# A nanobody against a DUF3168 protein, residue by residue

We start with a nanobody of 112 residues, modelled lying across the strands of its target, a DUF3168 domain-containing protein from Amycolatopsis. Nothing here has been measured: the structures and the effects on binding are computed, and are best taken as plausible guesses.

Here is the starting nanobody: EVQLVESGGGLVQAGGSLRLSCVASGITFGDHHSAWYRQPPGNERDWVATIGKDEANYADSVKGRFTVSRDNAKNTLYLQMNSLEPEDTATYYCWDVEYDIWGQGTLVTVSS

And here is the target: MRFVVELGDLIARHLAAAGVGIYRADAGYAATETGIVFGGLPADPPRALALLLYPLTHDTDADAEYGLRIRFRSAGQDPRDLFDLVDGAFDALAGASEQQLGLGVHLVSRETSNPSGTDQNGRYVHTDTYRIRAHHPTRYRQ

Backbone model:
Amino acid sequence: MRFVVELGDLIARHLAAAGVGIYRADAGYAATETGIVFGGLPADPPRALALLLYPLTHDTDADAEYGLRIRFRSAGQDPRDLFDLVDGAFDALAGASEQQLGLGVHLVSRETSNPSGTDQNGRYVHTDTYRIRAHHPTRYRQ
Amino acid sequence: EVQLVESGGGLVQAGGSLRLSCVASGITFGDHHSAWYRQPPGNERDWVATIGKDEANYADSVKGRFTVSRDNAKNTLYLQMNSLEPEDTATYYCWDVEYDIWGQGTLVTVSS
């Protein structure tokens, strides 16, 4: 589990360094910030990205593939603001490898990009899924 | 309304087989990443299998015994479970990753 946690942290830090949002592993966010979080979209801040990693392949080789779901929400009801957020993340992630992310990452590619309706406050939600291929050593496979 | 409904669970003897179904309404599975998870009694929910755009993958504990598949014409995700063992006893859930929607679960009990 440590590898997946480290991968998620690296992706969040990379997005923050690229200016897509703010990442604080142990603190909340101001209402004016674009928050990078894990799991589902939080009630606050209004503008946010929620990252979720999940397995896509799990074979006996050290190379593995993971899914990365990113849910995007804009602060208001302006779809252009939402597209700016989605495109910013895409620019930062698509084609990334170990040179950008480290941790044995071979490739990051976006697989799907779909609107996901609105949240309970009428804020637009968009969902991208990415495929991440990475070298994931275990204690038996280096 | 968006909903996933699992069915096909029940009591089965060790060595037997079951096929679980997960029918989606309000969305289509299409090429979404989808998964089966299971929750053994008194334990946390464990990953079982994922079906992606072009391939399926399995937890080591079920590889070779379980097969996940998707029939887009019926908007249904399946889990074929063969060579069942008592350790497979759990409530099985399907999950659509993009909509973050879970079904209510279907109980599988494997008797020795």
């Amino acid at each position: 589990m440590r590898f997946v946690v480290e991968l998620g942290d690296l992706i969040a830090r990379h997005l923050a360094a690229a200016g897509v949002g703010i990442y604080r592993a142990d603190a909340g966010y101001a209402a004016t910030e674009t928050g990078i979080v894990f799991g589902g979209l939080p009630a606050d801040p209004p503008r946010a990205l929620a990252l979720l990693l999940y397995p896509l392949t799990h074979d006996t080789d050290a190379d593995a593939e993971y899914g990365l779901r990113i849910r995007f929400r804009s602060a208001g009801q302006d779809p252009r603001d939402l597209f700016d957020l989605v495109d910013g993340a895409f620019d930062a992630l698509a084609g990334a490898s170990e040179q950008q992310l480290g941790l044995g990452v071979h490739l990051v590619s976006r697989e799907t990009s779909n609107p996901s309706g609105t949240d309970q406050n009428g804020r637009y939600v968009h969902t991208d899924t990415y495929r991440i291929r990475a070298h994931h050593p275990t204690r038996y496979r280096q | 309304e968006v909903q996933l409904v699992e069915s096909g669970g029940g009591l089965v003897q060790a060595g037997g087989s079951l096929r679980l179904s997960c029918v989606a309404s309000g969305i289509t599975f299409g090429d979404h990443h989808s998964a089966w998870y299971r929750q053994p009694p008194g334990n946390e929910r464990d990953w079982v299998a994922t079906i992606g755009k072009d391939e399926a993958n399995y937890a080591d504990s079920v590889k070779g015994r379980f097969t996940v598949s998707r029939d887009n014409a019926k908007n249904t995700l399946y889990l074929q479970m063969n060579s069942l063992e008592p350790e497979d006893t759990a409530t099985y859930y399907c999950w659509d990753v993009e909509y973050d929607i879970w079904g209510q679960g279907t109980l599988v009990t494997v008797s020795s």

Numbering runs sequentially along each chain, without an antibody scheme. Mutations are always in the binder, and I label target residues as such.

In the middle of the interface, His33 of CDR1 hydrogen-bonds to target Tyr54. On one side, CDR2 and framework Trp47 follow the target strand from Pro55 to His58, while Glu55 forms a salt bridge with target Arg131. On the other, CDR3 meets target Arg69 and Arg71, and its Glu98 reaches target Thr112 and Asn114.

## Around target Tyr54

Round 1 combines p.Val97Ile and p.Tyr99Leu, and the modelled interface improves. Ile97 keeps valine's contact with target Tyr54 and its backbone hydrogen bond to target Arg69, though it no longer lies against that arginine. Leu99 only grazes target Arg71, where Tyr99 made a backbone hydrogen bond. Contacts also shift farther away, with Lys53 now meeting target Glu111. We cannot credit either mutation alone, and both are carried forward.

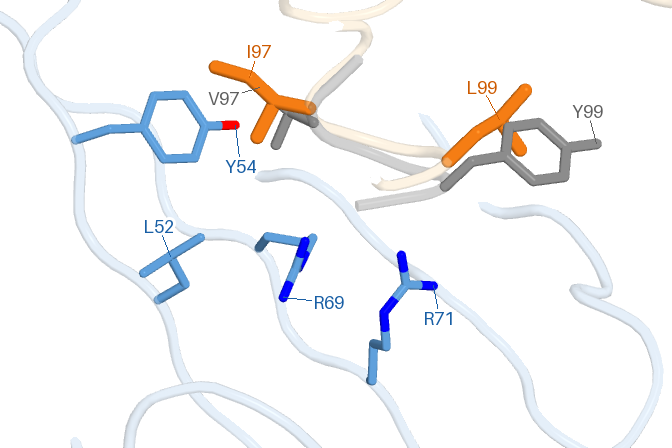
Mutations p.Val97Ile and p.Tyr99Leu, with old side chains in gray, new ones in orange, and target Leu52, Tyr54, Arg69 and Arg71 in blue. Only one of the repeated predictions is pictured each time, with dashes for its possible hydrogen bonds; the text counts only contacts that most of the models share.

Round 2 tries p.His33Tyr with p.Ile97Ala, a pair predicted to diminish binding sharply. In the best design so far, His33 hydrogen-bonds to target Tyr54 and Glu111, and Ile97 leans on the same tyrosine. The variant cannot be placed reliably. A larger ring may crowd one side of that tyrosine while alanine leaves a gap on another.

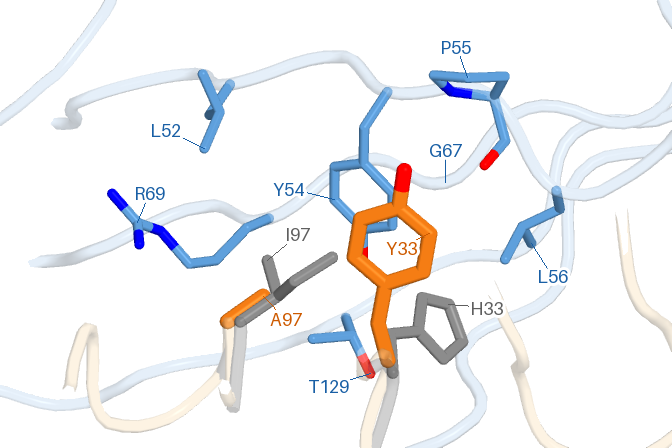
Mutations p.His33Tyr and p.Ile97Ala, laid onto the earlier pose near target Tyr54, Leu56 and Arg69.

## CDR2 and target Leu56

With p.Thr50Asn and p.Glu55Thr in round 3, the modelled interface deteriorates. Thr50 normally hydrogen-bonds to the backbone of target Pro55, and Glu55 pairs with target Arg131. The new pose is uncertain, but neutral threonine cannot make that salt bridge, which may be part of the cost.

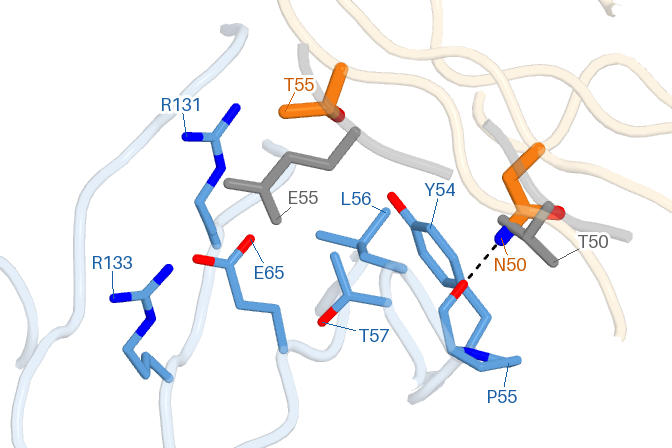
Mutations p.Thr50Asn and p.Glu55Thr, with target Pro55, Leu56, Glu65 and Arg131.

Round 4 makes a single mutation, p.Gly52Ala, which is predicted to boost binding. Glycine only brushes target Leu56, whereas alanine makes a backbone hydrogen bond to target Arg131. Trp47 gains contact with target His58, although some CDR2 contacts drop away. Alanine restricts the backbone more than glycine does, so it may steady the loop. We keep it.

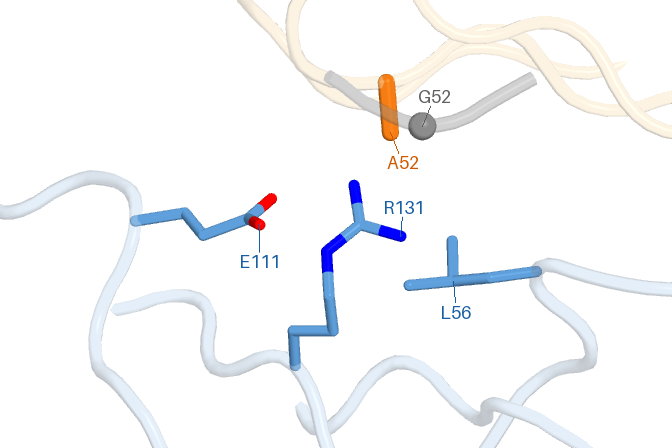
Mutation p.Gly52Ala beside target Leu56, Glu111 and Arg131.

Round 5 brings p.Asn57Ser and p.Asp100Leu, and the modelled interface deteriorates badly. Asn57 lies along target Leu56 and Thr57, bonding to the leucine's backbone, while Asp100 forms a salt bridge with target Arg69. The variant has no dependable pose. Putting a hydrocarbon in place of the arginine's charged partner is a plausible cause, but the two mutations are not separated.

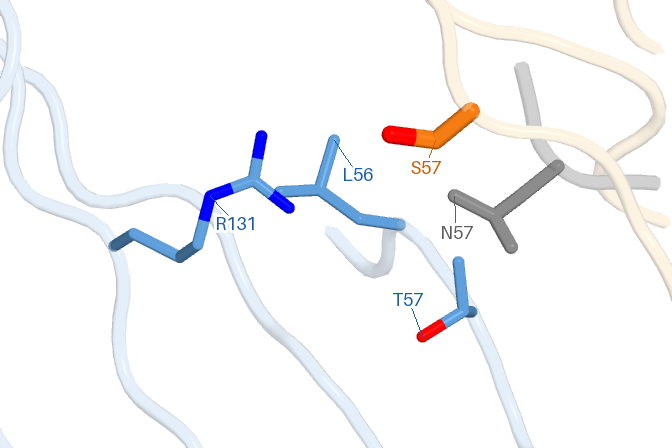
Mutation p.Asn57Ser near target Leu56, Thr57 and Arg131.

## The loops around target Arg71 and Thr129

In round 6, p.Ala59Lys and p.Leu99Val leave predicted binding about the same. Position 59 makes no lasting target contact with either side chain. By now Leu99 has a backbone hydrogen bond to target Arg71, and valine preserves it. Neither mutation is kept.

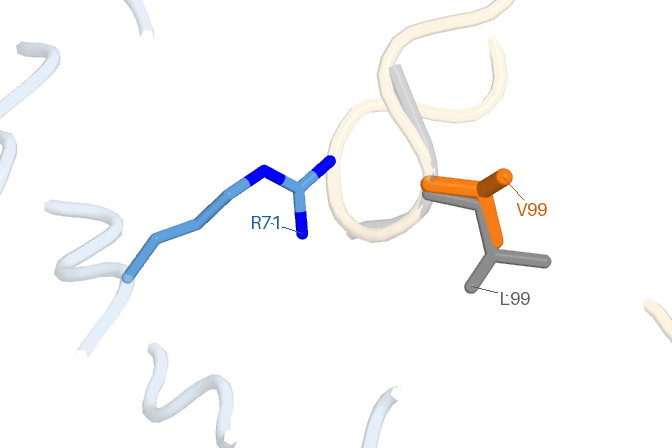
Mutation p.Leu99Val next to target Arg71.

Round 7 pairs p.His33Ala with p.Tyr58Val and is predicted to diminish binding. Alanine gives up histidine's hydrogen bonds to target Tyr54 and Glu111, and hardly reaches target Tyr54 and Thr129. Position 58 loses only a faint contact with target His58. Asp31 picks up target Thr112 and Asn114, apparently without making up the difference. The contacts point toward position 33, though they cannot clear position 58.

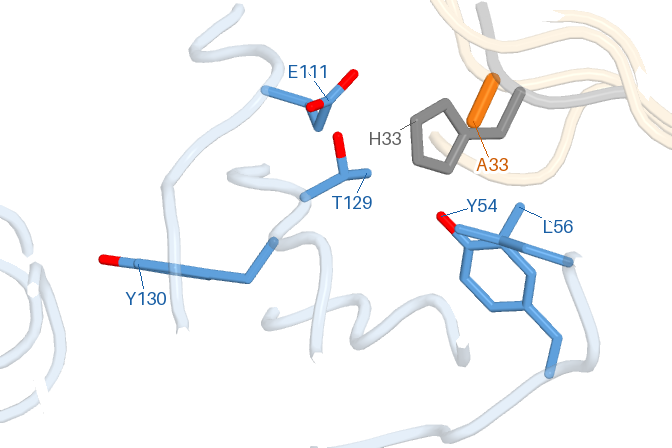
Mutation p.His33Ala among target Tyr54, Leu56, Glu111 and Thr129.

For round 8 we have p.Glu98Ala and p.Asp100Arg, and predicted binding falls steeply. The variant's placement is unreliable, so we reason from the old contacts. Alanine cannot reproduce the Glu98 side chain's hydrogen bonds to target Thr112 and Asn114, and Arg100 would put a positive charge where aspartate pairs with target Arg69.

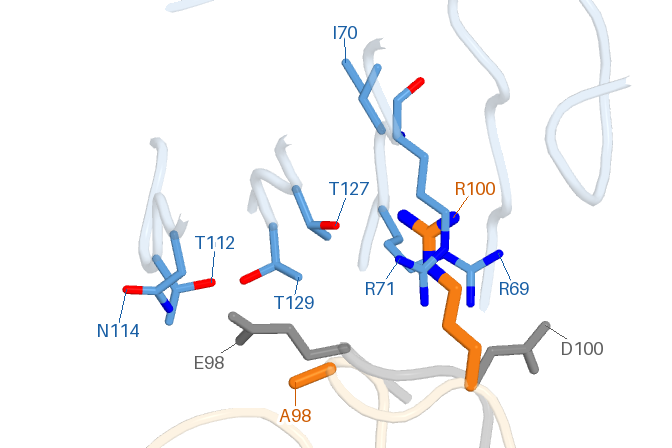
Mutations p.Glu98Ala and p.Asp100Arg, laid onto the earlier pose near target Arg69, Arg71, Thr112 and Asn114.

Round 9 tests p.Glu98Asp alone, and the modelled interface deteriorates. Aspartate keeps the charge and the hydrogen bonds to target Arg71 and Thr112, and adds a backbone bond to target Thr127, but it loses target Asn114. Since it is one methylene shorter, we can infer that reach matters here.

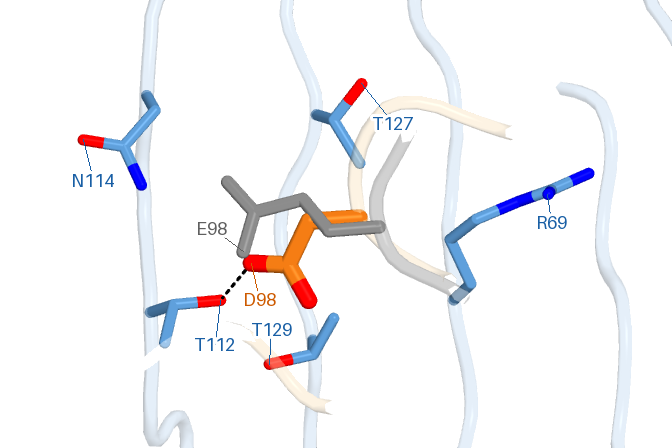
Mutation p.Glu98Asp with target Thr112, Asn114, Thr127 and Thr129.

Round 10 introduces p.Ala56Thr and p.Leu99Tyr, which together are predicted to diminish binding. Thr56 skims target Leu56 and Thr57, where alanine had no lasting contact, and the restored Tyr99 keeps the backbone bond to target Arg71. Elsewhere, His33 loses target Thr129 and Lys53 loses target Glu111. The contacts at the mutated positions do not explain the result.

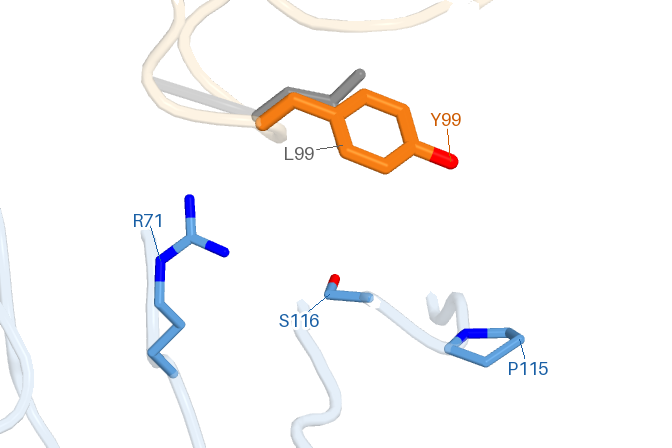
Mutation p.Leu99Tyr near target Arg71, Pro115 and Ser116.

## Near target Glu111 and Arg131

Under p.Ala52Val and p.Leu99Glu, in round 11, the modelled interface deteriorates severely. Val52 loses the backbone bond to target Arg131 and makes only glancing contacts, and Lys53 leaves target Glu111. Glu99 retains the backbone bond to target Arg71. Branched valine may fit the loop poorly, although the new charge at 99 could also contribute.

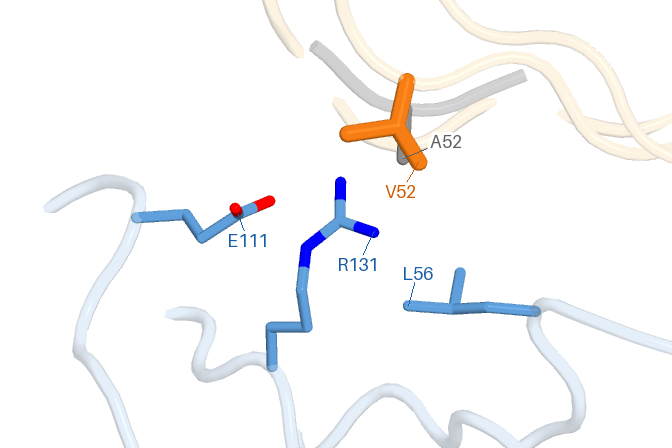
Mutation p.Ala52Val beside target Leu56, Glu111 and Arg131.

Round 12, p.Asp54Arg, is predicted to diminish binding. Neither side chain holds a contact with the target, but neighbouring Lys53 loses target Glu111. The charge reversal may act indirectly through the loop, and the contacts tell us little more.

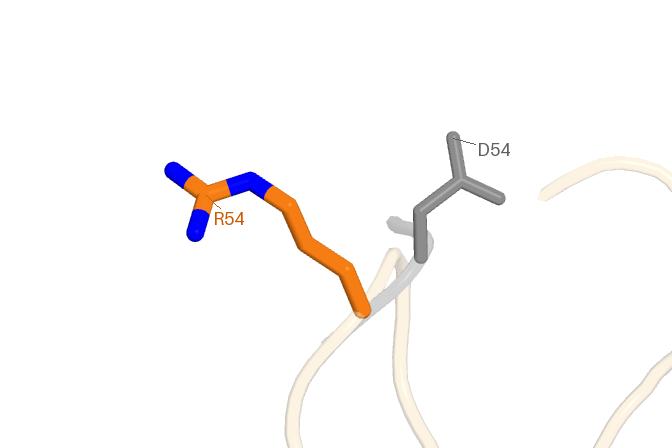
Mutation p.Asp54Arg, with no target residue close enough to draw.

Round 13 returns to p.His33Tyr and p.Ile97Ala, now with Ala52 present, and predicted binding again drops sharply. Both original residues rest against target Tyr54, and once they are replaced no trustworthy pose emerges. Ala52 does not rescue the pair.

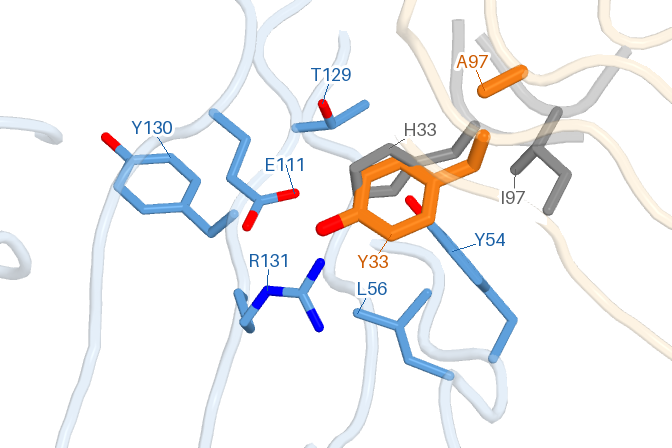
Mutations p.His33Tyr and p.Ile97Ala, laid onto the earlier pose near target Tyr54, Glu111 and Thr129.

In round 14, with p.Lys53Gly and p.Glu55Arg, the modelled interface deteriorates. Glu55 pairs with target Arg131 but sits near the like charge of target Glu65. Arginine reverses that arrangement, bridging to the glutamate while approaching the target's arginine. Gly53, meanwhile, gives up contact with target Glu111. We seem to exchange one repulsion for another and lose a contact besides.

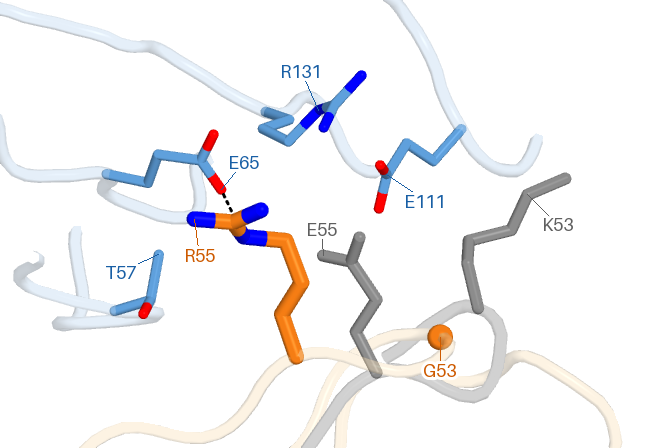
Mutations p.Lys53Gly and p.Glu55Arg with target Thr57, Glu65, Glu111 and Arg131.

## The polar surface around target Thr129

Round 15 makes p.Glu98His, which is predicted to diminish binding greatly. Glutamate hydrogen-bonds to target Thr112 and Asn114, whereas the histidine variant cannot be positioned with confidence. A largely neutral ring probably matches neither glutamate's flexible reach nor its charge.

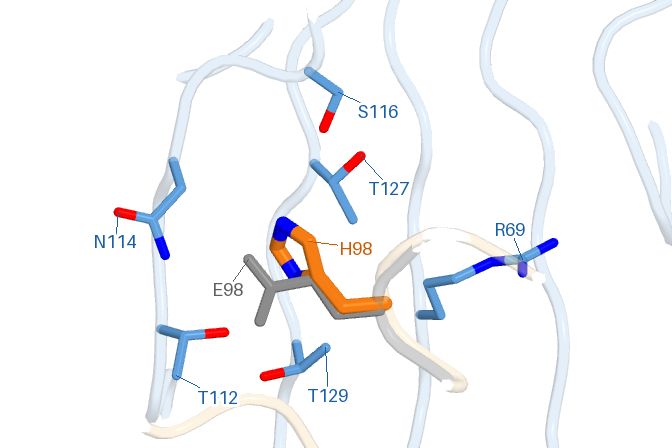
Mutation p.Glu98His near target Arg69, Thr112, Asn114 and Thr127.

Round 16 tries p.His33Lys, and predicted binding is essentially unchanged. Lysine preserves the hydrogen bond to target Tyr54, lies against target Thr129, and forms a salt bridge with target Glu111. However, Trp47 loses target Pro55 and His58, and Thr50 loses its bond to that proline's backbone. Gains and losses may cancel, and His33 stays.

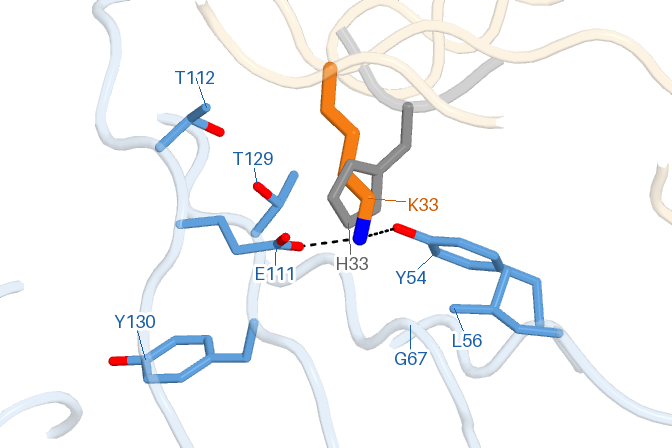
Mutation p.His33Lys among target Tyr54, Glu111 and Thr129.

With p.His33Asp in round 17, the modelled interface deteriorates drastically. Aspartate still hydrogen-bonds to target Tyr54, but loses histidine's contacts with target Leu56, Glu111 and Thr129. Taken with the lysine result, this suggests that position 33 needs to reach and complement the target glutamate, something a short, negative side chain does poorly.

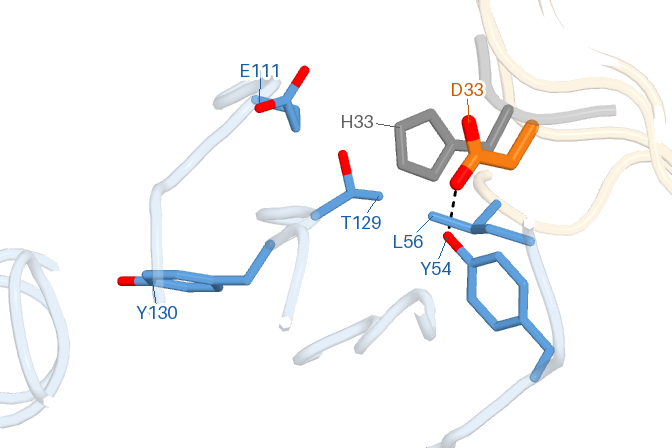
Mutation p.His33Asp among target Tyr54, Leu56, Glu111 and Thr129.

## The backbone of target Pro55 and Leu56

Round 18 combines p.Thr50Ser and p.Asn57Gly, and the pair is predicted to boost binding. Serine keeps threonine's hydrogen bond to the backbone of target Pro55 and its contact with target Leu56. Where Asn57 bonded to that leucine's backbone through its side chain, Gly57 bonds backbone to backbone. Smaller residues may let CDR2 settle against the strand, even though Lys53 loses target Glu111. Both mutations are kept, with their separate effects unknown.

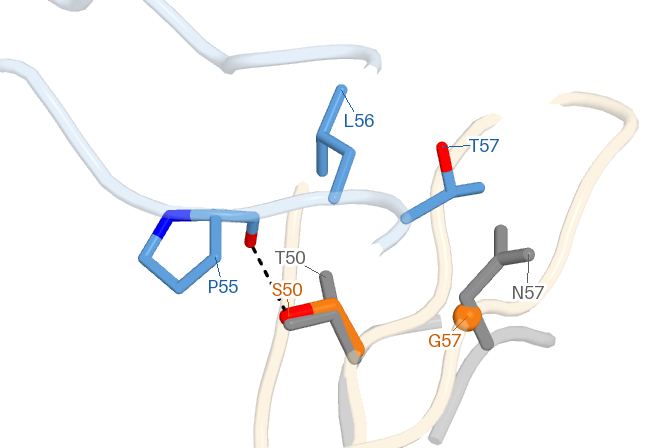
Mutations p.Thr50Ser and p.Asn57Gly along target Pro55, Leu56 and Thr57.

## The whole interface

The best design overall carries p.Thr50Ser, p.Gly52Ala, p.Asn57Gly, p.Val97Ile and p.Tyr99Leu. Its interface is confidently modelled and greatly improved over the start.

Its sequence is: EVQLVESGGGLVQAGGSLRLSCVASGITFGDHHSAWYRQPPGNERDWVASIAKDEAGYADSVKGRFTVSRDNAKNTLYLQMNSLEPEDTATYYCWDIELDIWGQGTLVTVSS

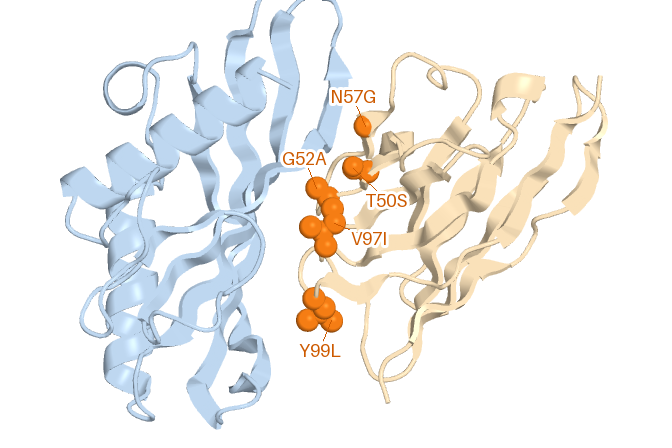
The final complex, with the target in pale blue, the binder in pale orange, and side chains that differ from the start as orange spheres.

So what does this target want? At the centre, the predictions favor histidine at 33, or about equally lysine, linking target Tyr54 and Glu111. Hydrophobic contacts lie alongside, with Ile97 against target Tyr54 and Trp95 against target Leu52. They also favor an acidic CDR3, with a full-length glutamate at 98 for target Thr112 and Asn114, and Asp100 for target Arg69. Position 99 contacts the target through its backbone, and leucine or valine appears acceptable.

Along the target strand from Pro55 to His58, the predictions favor small residues, Ser50, Ala52 and Gly57, beside the broad ring of Trp47. In the final model, Ala52 rests on target Leu56, Lys63 bonds to the backbone of target His58, and Glu55 still pairs with target Arg131.

They argue against aspartate at 33, aspartate or histidine at 98, and arginine at 54. With less certainty, because these mutations come in pairs, they also discourage alanine or tyrosine at 33, valine at 52, alanine at 97, and giving up the negative charge at 55 or 100.